Fitting a minibinder to a Sphingobacterium DNA alkylation repair enzyme

The site on this DNA alkylation repair enzyme from Sphingobacterium posed a mixed chemical problem. Its helices exposed aromatic and aliphatic side chains among arginines and a lysine, so a binder had to cover nonpolar surface while accommodating positive charge. All structures and binding effects described here were inferred by computation, not observed.

Target sequence: MSEKTEDKFKEALMHFGASDLNEEILKVVSLDQLLQWSIEEKNPRLCFRSAWAMEHILLQNPSLFKCIYERLIINYKDLFNWSSLRSYTKLLMWMLSNSNTSITLSEKEKEMIMEKSFAIIDQSDCPVAVKVNAFDILFRLIPTYDWIGKELKLIIELSLEKENTPALRSRGTYILKRLSKLELK

Starting binder, 91 residues: MSEYEFEYKRELKILKMLERLFSRVLGDKEKGKDLLDFIAEYNGDVIFFYAIYKAAKLSPSGNAESFLEKLKKHVEPEEYKKIKEELKKIL

Folding the sequences together gives this model.
């Protein structure tokens, strides 16, 4: 791809609106390109816009996950940009959900997801949107790692003591309720 | 799968409605997109988008002061302050 053609695609990506958050973006840029740009952390806006476009394309066209999910997991492990991580956590929530009937995650892939999710919620500057998505991811991993339930409960309870945002209250208390149902002996 | 799919479709619908409303309130499609970009980049949580949507819908008159007045009751003070600051940059 020529440098001029790449710049044209980057420019188009910067100008789409909410009504354009669909697969039509793929007529201009490839999914591979979006994956690459979503981790271009030296260009934060490109990083954000690429991940955001990719999020909506994949969630509207879940069959596309099969082509790129391994790269999503590797990217998630190594990514630090919060805006891109917000989109990545949404994609991982789908991959760990009952909506995913076509992809089986390996033990190593689940371990990478689990470790990164704990690492980001431990960061003091983790945005609420990313944090609550990571809570959901960790909850969905309890069938694989049963010890997560106890740790996640403590983390959510501590978070609710320190912060009082609508998202944290709503999503945090919902997960706490689900956790207490799992604790039934 | 319906719980996750339902939540996603709701978020997308709210995003599209907010872009349309902001474009009308600000009188400029690009300013509407800029405000939505900030909100999406700052906080992409469904609960937060729903609070913004309610504020925008309850303040359809298209002035920023009316929108901010309604928003103040739906979000935390820190969130309100950040949105107010971004609106000043755009206006």
């Amino acid at each position: 791809m020529s440098e001029k053609t790449e710049d044209k695609f980057k420019e188009a990506l910067m100008h789409f609106g909410a009504s354009d958050l669909n697969e039509e973006i793929l007529k201009v840029v490839s999914l591979d390109q979006l994956l690459q740009w979503s981790i271009e952390e030296k260009n934060p806006r490109l990083c954000f816009r690429s991940a955001w476009a990719m999020e909506h394309i994949l969630l509207q066209n879940p069959s596309l996950f099969k082509c790129i999910y391994e790269r999503l997991i590797i990217n998630y492990k190594d990514l630090f940009n919060w805006s891109s991580l917000r989109s990545y956590t949404k994609l991982l929530m789908w991959m760990l959900s009952n909506s995913n009937t076509s992809i089986t995650l390996s033990e190593k892939e689940k371990e990478m997801i689990m470790e990164k999710s704990f690492a980001i919620i431990d960061q003091s500057d983790c945005p609420v949107a990313v944090k609550v998505n990571a809570f959901d991811i960790l909850f969905r991993l309890i069938p694989t790692y049963d010890w997560i339930g106890k740790e996640l409960k403590l983390i959510i309870e501590l978070s609710l003591e320190k912060e009082n945002t609508p998202a944290l209250r709503s999503r945090g208390t919902y997960i706490l309720k689900r956790l207490s149902k799992l604790e039934l002996k | 799968m319906s719980e996750y799919e339902f939540e996603y479709k709701r978020e997308l619908k709210i995003l599209k409605m907010l872009e349309r409303l902001f474009s009308r309130v600000l009188g400029d499609k690009e300013k509407g997109k800029d405000l939505l970009d900030f909100i999406a980049e700052y906080n992409g949580d469904v609960i937060f988008f729903y609070a913004i949507y309610k504020a925008a819908k309850l303040s359809p008159s298209g002035n920023a002061e009316s929108f901010l007045e309604k928003l103040k009751k739906h979000v935390e003070p820190e969130e309100y302050k950040k949105i107010k600051e971004e609106l000043k940059k755009i206006l």

The starting design laid its first helix along the target's Trp52, His56, Leu59 and Trp94, while binder Asp37 and Asp45 paired with target arginines. Each variant was made from, and compared with, the best design so far, called the reference.

Much weaker binding was computed for p.Glu3Phe + p.Tyr4Phe + p.Glu11Arg + p.Glu79Val. The variant could not be placed reliably on the target. Binder Glu3 and Tyr4 had formed hydrogen bonds to the target's Tyr174 and Lys90 backbone, and Glu11 a salt bridge to Lys90. The new side chains could supply none of these, but no single cause could be identified.

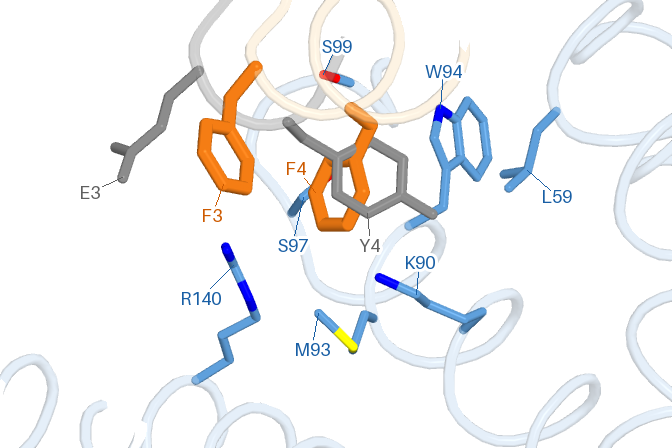
The p.Tyr4Phe and p.Glu3Phe sites near target Leu59, Lys90, Met93 and Trp94, with old side chains gray, new ones orange and target residues blue. In every panel, a dashed line is a polar contact in that particular model; the description keeps to bonds found in a majority of the models.

What p.Tyr4Phe + p.Asp37Glu + p.Gly44Val + p.Asp45Leu produced in the model was far weaker binding. Binder Phe4 still lay against target Leu59, Met93 and Trp94, Glu37 kept the salt bridges to target Arg45 and Arg49, and Val44 made no lasting contact. Leu45 met the target's Val128, Ala129 and Val132 but gave up the salt bridge to Arg171, a plausible cost.

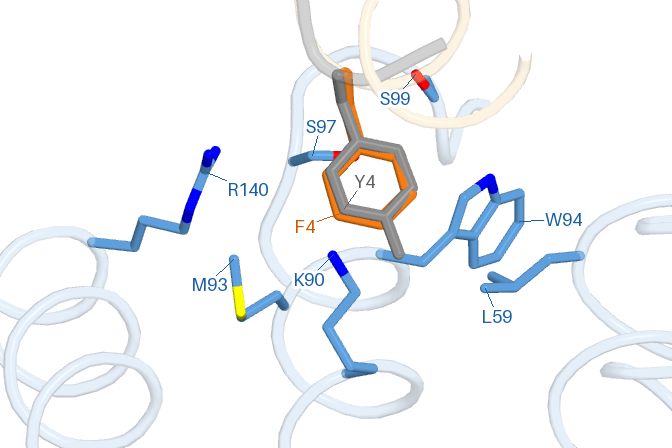
The p.Tyr4Phe substitution beside target Leu59, Met93, Trp94 and Ser97.

With p.Lys16Arg + p.Glu19Asp + p.Asp37Pro + p.Asp45Glu, the binder was predicted to bind much less readily. No dependable arrangement of the complex emerged. Proline removed the charge that had paired with target Arg45 and Arg49, and may have distorted the binder's second helix. The shorter Asp19 might also have fallen short of the target backbone at Ala18 and Ser19.

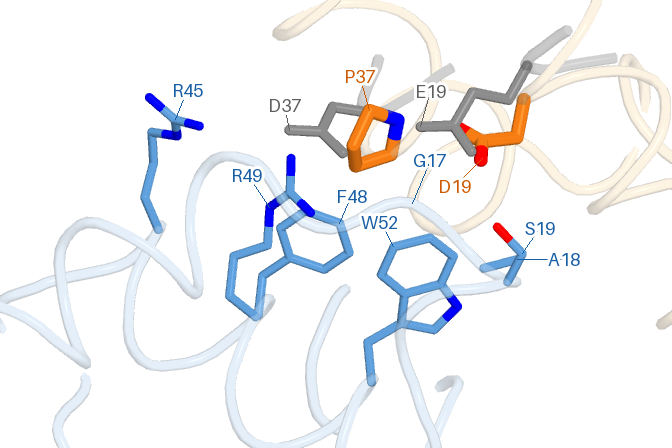
The p.Glu19Asp and p.Asp37Pro substitutions with target Ala18, Ser19, Arg45 and Arg49.

When the binder took on p.Tyr4Phe + p.Leu18Ala, its expected engagement with the target was enhanced. Binder Phe4 lost the hydrogen bond to the target's Lys90 backbone, kept Leu59, Met93 and Trp94, and added Ser97. A ring without a hydroxyl may have suited this largely nonpolar patch. Binder position 18 made no steady contact in either form, although its Leu15 and Leu36 gained contacts with target Ala18 and Trp52, respectively. Neither substitution could be credited alone, and both entered the reference.

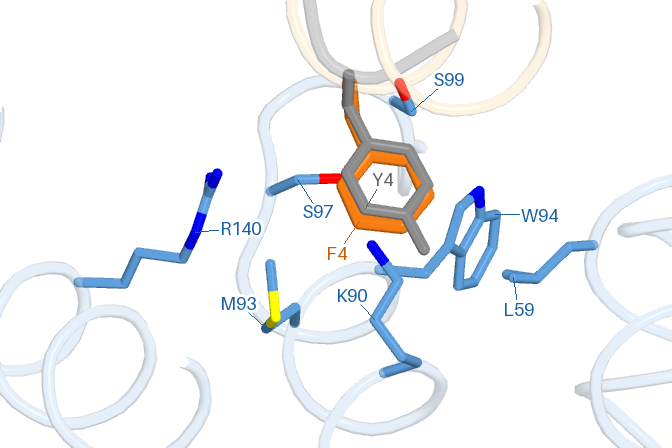
The p.Tyr4Phe substitution among target Leu59, Lys90, Met93, Trp94 and Ser97.

The modelled grip of the p.Glu5Asp + p.Lys16Ile + p.Glu65Ser + p.Glu76Thr variant tightened. Binder Asp5 hydrogen-bonded to target Ser99, which the glutamate had only grazed. Ile16 covered target Ser19 as well as Ala18, Thr76 settled against target Thr165, and Ser65 remained out of contact. Binder Ile47 also gained target Ser170 and Arg171. Several small improvements in fit may have added up, and all four substitutions were carried forward.

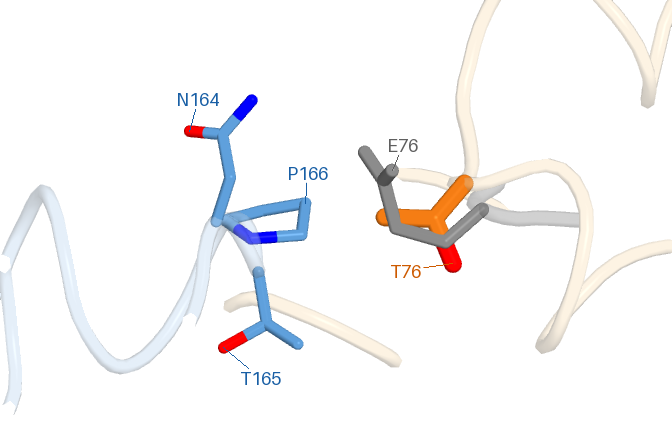
The p.Glu76Thr substitution beside target Asn164, Thr165 and Pro166.

Weaker binding was computed for p.Glu11Arg + p.Glu79Trp. Binder Arg11 exchanged the salt bridge to target Lys90 for one to Glu55, but brought its positive charge close to both Arg86 and Lys90. Binder Leu12 and Leu15 lost their contacts, and Trp79 found no partner. Repulsion was a reasonable, though unisolated, explanation.

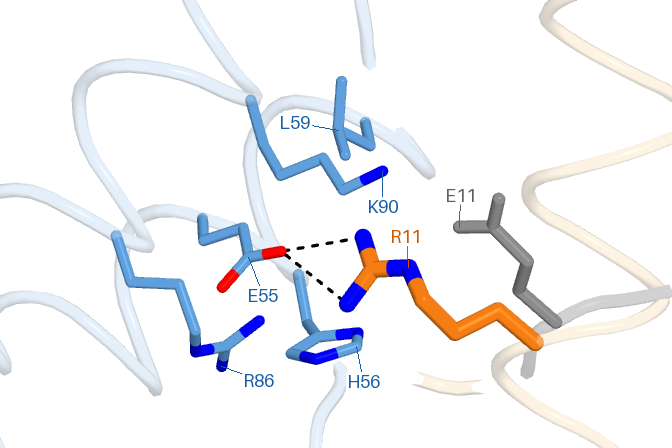
The p.Glu11Arg substitution with target Glu55, Arg86 and Lys90.

What p.Asp5Gln + p.Leu12Asn + p.Leu15Tyr + p.Ile47Met yielded was a large predicted loss of binding. Binder Gln5 lacked the hydrogen bond to target Ser99, and Asn12 scarcely reached target Gln60. Tyr15 lay on target His56 instead of Ala18 and Trp52, suggesting that a ring did not fit the leucine's place. Met47 retained target Ser170 but lost Pro166, Ala167 and Arg171.

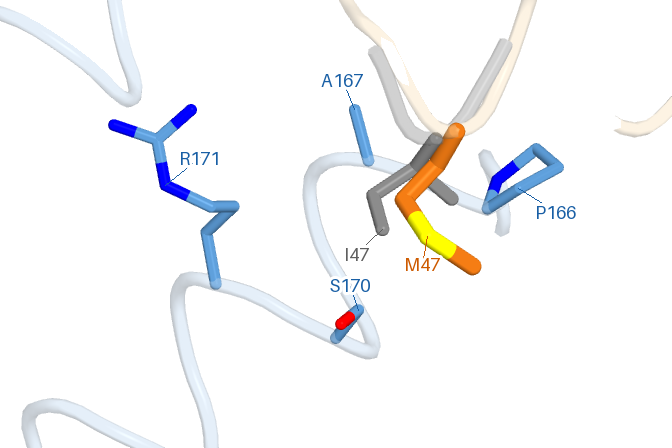
The p.Ile47Met substitution with target Pro166, Ala167, Ser170 and Arg171.

Carrying p.Glu41Met + p.Thr76Val, the binder was expected to bind about as before. Binder Met41 lost the salt bridge to target Arg45 but stayed against Phe48, while Val76 touched target Thr165 as the similarly shaped threonine had. Neither polar group seemed essential, and the reference was kept.

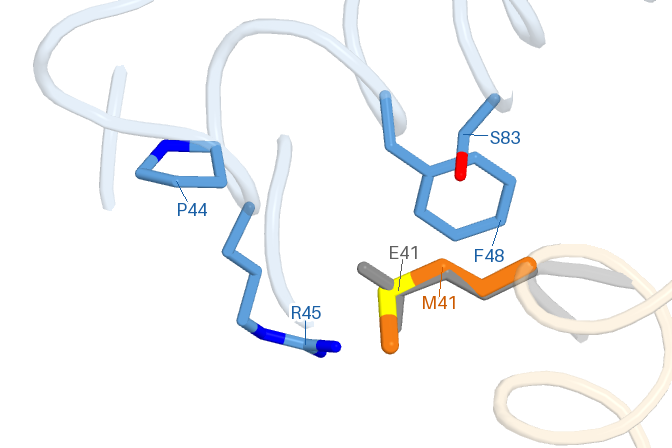
The p.Glu41Met substitution near target Arg45, Phe48 and Ser83.

With p.Phe4Tyr + p.Leu12Gln + p.Ile16Phe + p.Glu41Ile, predicted engagement was severely impaired. Binder Tyr4 recovered its hydrogen bond to the target's Lys90 backbone, but Gln12 only brushed target Gln60 and Phe16 lost target Ala18. Ile41 rested on target Phe48 and Ser83 without a salt bridge. Poorer packing along the binder's first helix may have outweighed the restored bond.

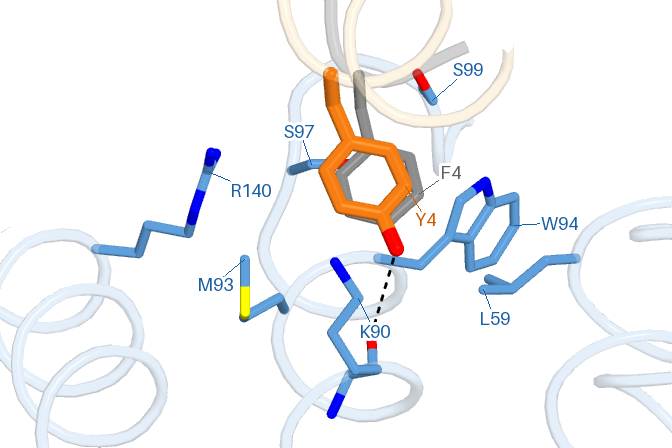
The p.Phe4Tyr substitution with target Leu59, Lys90, Met93 and Trp94.

The computed grip of the p.Phe22Leu variant tightened. Neither side chain contacted the target steadily, and binder Leu36 actually lost its packing against target Ala18 and Trp52. The contacts therefore did not explain the gain, which may have arisen within the binder's own fold. This variant became the reference.

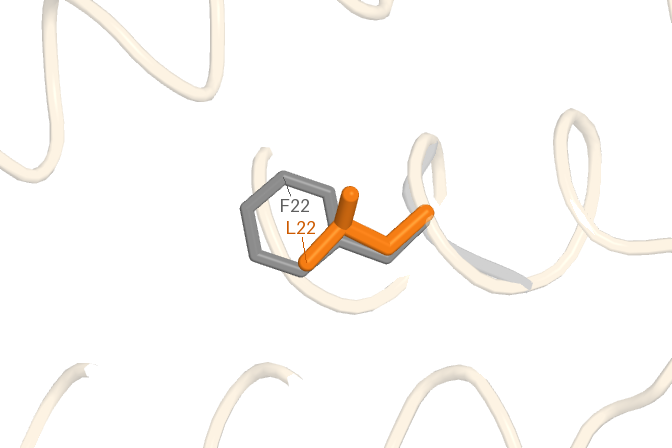
The p.Phe22Leu substitution, with no target residue near enough to be drawn.

Weaker binding was calculated for p.Gly44Tyr. Despite its size, the tyrosine only skimmed target Arg86 and Ala129, as glycine had, and binder Ile47 lost contact with target Arg171. Glycine permits backbone angles that other residues resist, so this binder loop may have needed it, a reading consistent with the earlier valine variant.

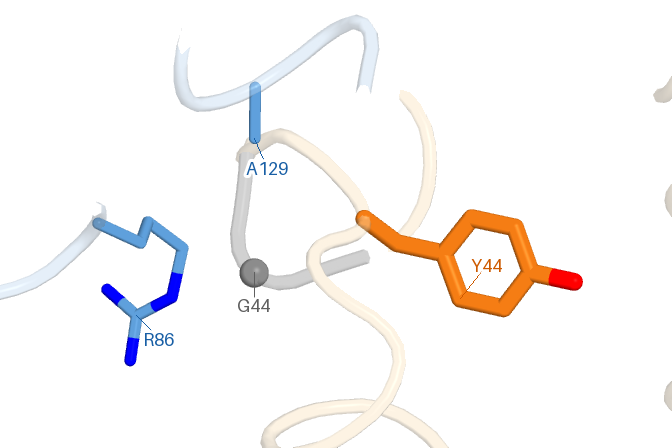
The p.Gly44Tyr substitution near target Arg86 and Ala129.

What p.His74Met gave in the model was essentially unaltered binding. Both side chains made only glancing contact with target Pro166, so a more hydrophobic residue apparently had little to cover. The substitution was not retained.

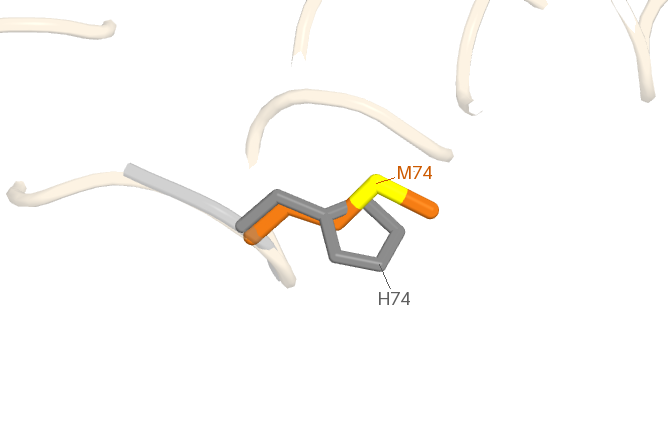
The p.His74Met substitution, with no target residue within drawing range.

Bearing p.Glu7Ala + p.Met17Gln, the binder was predicted to bind much as before. Neither position had a steady partner before or after. The hydrogen bond from binder Glu3 to target Tyr174 disappeared, suggesting that it contributed little, and the reference stood.

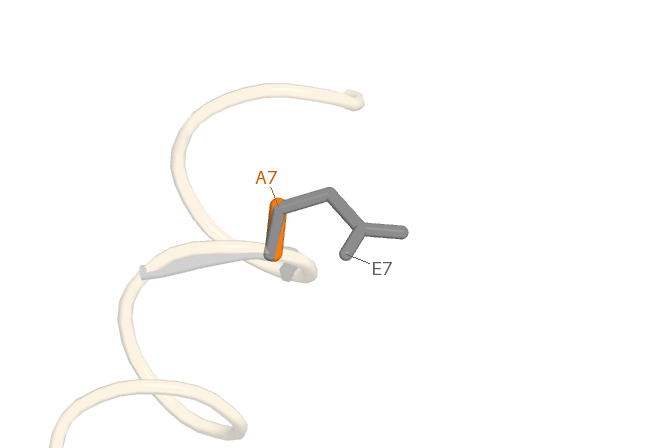
The p.Glu7Ala substitution, with no target residue close enough to show.

Once the binder took on p.Leu36Lys, its expected engagement was greatly impaired. The model gave no trustworthy placement on the target. Since the leucine had made only marginal contact with target Ala18, lost contacts were a poor explanation. Lysine may instead have put a charge into the binder's nonpolar packing, or too near the basic target surface.

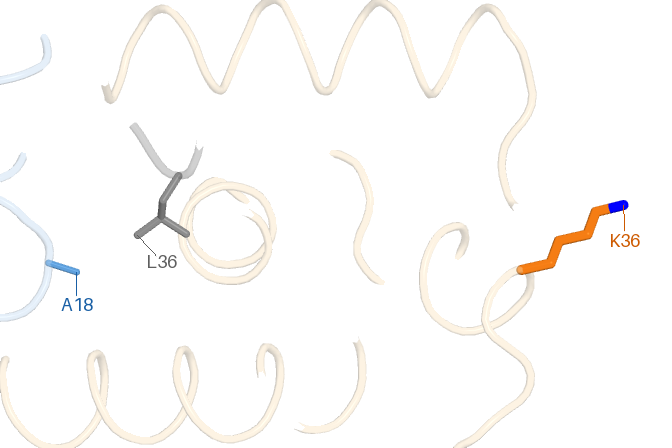
The p.Leu36Lys variant laid onto the reference's pose, beside target Ala18.

The predicted grip of the p.Phe4Gln + p.Glu11Gln + p.Leu15Phe + p.Asp37Asn variant loosened sharply. Binder Gln4 hydrogen-bonded to target Arg140 but abandoned Leu59 and Met93. Gln11 and Asn37 replaced salt bridges with hydrogen bonds to target Lys90 and Arg49, respectively. Phe15, like the earlier tyrosine, left target Ala18 and Trp52 for His56. Neutral amides probably could not make up for the lost charge pairing and nonpolar cover.

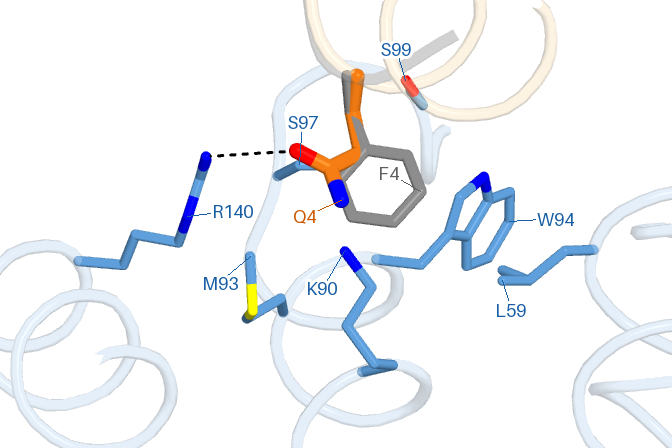
The p.Phe4Gln substitution with target Leu59, Met93, Trp94 and Arg140.

Roughly unaltered binding was computed for p.Glu41Asp. The shorter binder side chain lost the salt bridge to target Arg45, kept Phe48 and formed hydrogen bonds with Ser83. As with methionine, that salt bridge appeared dispensable, and the reference did not change.

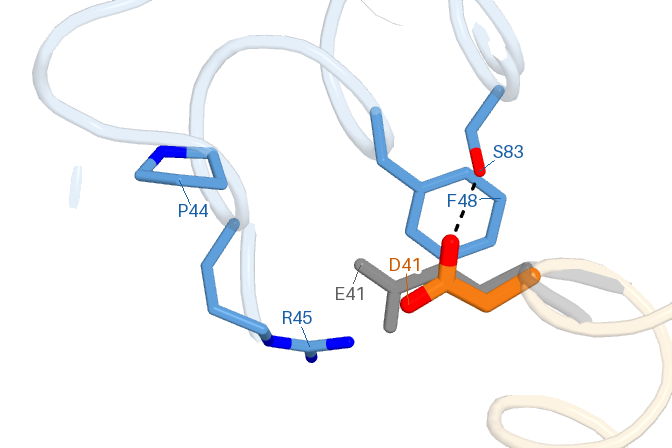
The p.Glu41Asp substitution beside target Arg45, Phe48 and Ser83.

What p.Tyr8Phe + p.Leu15Tyr + p.Glu41Asp + p.Glu79Ala produced was far weaker modelled binding. Binder Phe8 kept its packing but lost the hydrogen bonds to target His56 and Gln60, and Tyr15 again left target Ala18 and Trp52 for His56. Asp41 had been neutral alone, and Ala79 removed only faint contacts, so positions 8 and 15 were the likelier causes.

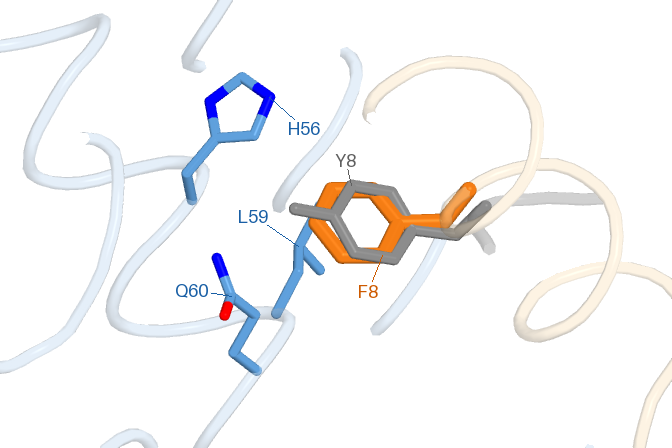
The p.Tyr8Phe substitution with target His56, Leu59 and Gln60.

The best design overall carried p.Tyr4Phe + p.Glu5Asp + p.Lys16Ile + p.Leu18Ala + p.Phe22Leu + p.Glu65Ser + p.Glu76Thr. It was predicted to bind far better than the starting design, with a confidently modelled interface.

Final sequence: MSEFDFEYKRELKILIMAERLLSRVLGDKEKGKDLLDFIAEYNGDVIFFYAIYKAAKLSPSGNASSFLEKLKKHVTPEEYKKIKEELKKIL

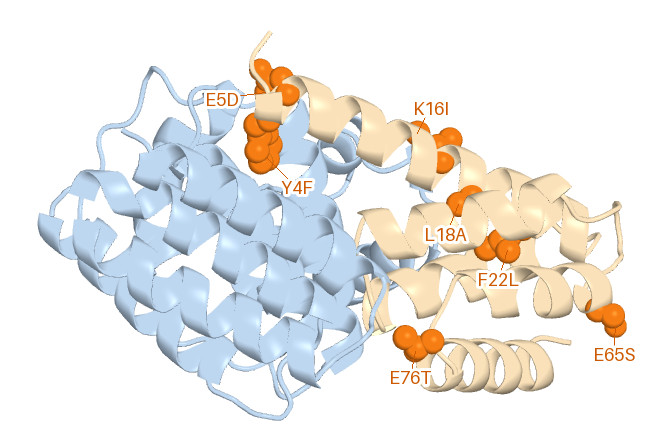
The final complex, with the target pale blue, the binder pale orange and side chains that differ from the start as orange spheres.

The predictions favored a first binder helix that matched the target patch by patch: Phe4 on the target's Leu59, Met93 and Trp94, Tyr8 with its hydroxyl at His56 and Gln60, Leu12 on Gln60, Leu15 on Ala18 and Trp52, and Ile16 on Ala18 and Ser19. They also favored acidic binder residues opposite target bases, with Glu11 at Lys90, Asp37 at Arg45 and Arg49, and Asp45 at Arg171. Binder Asp5 at target Ser99 and Ile47 against Pro166, Ala167, Ser170 and Arg171 rounded out the interface. Most of these preferences were inferred from combined substitutions.

Single substitutions supported binder Leu22, Leu36 and Gly44, although they hardly touched the target, while positions 41 and 74 tolerated change. The predictions argued against lysine at binder position 36 and tyrosine at 44. Less directly, they disfavored positive charge at 11, aromatic rings at 15, polar amides at 4 or 12, and removing the negative charge at 11, 37 or 45.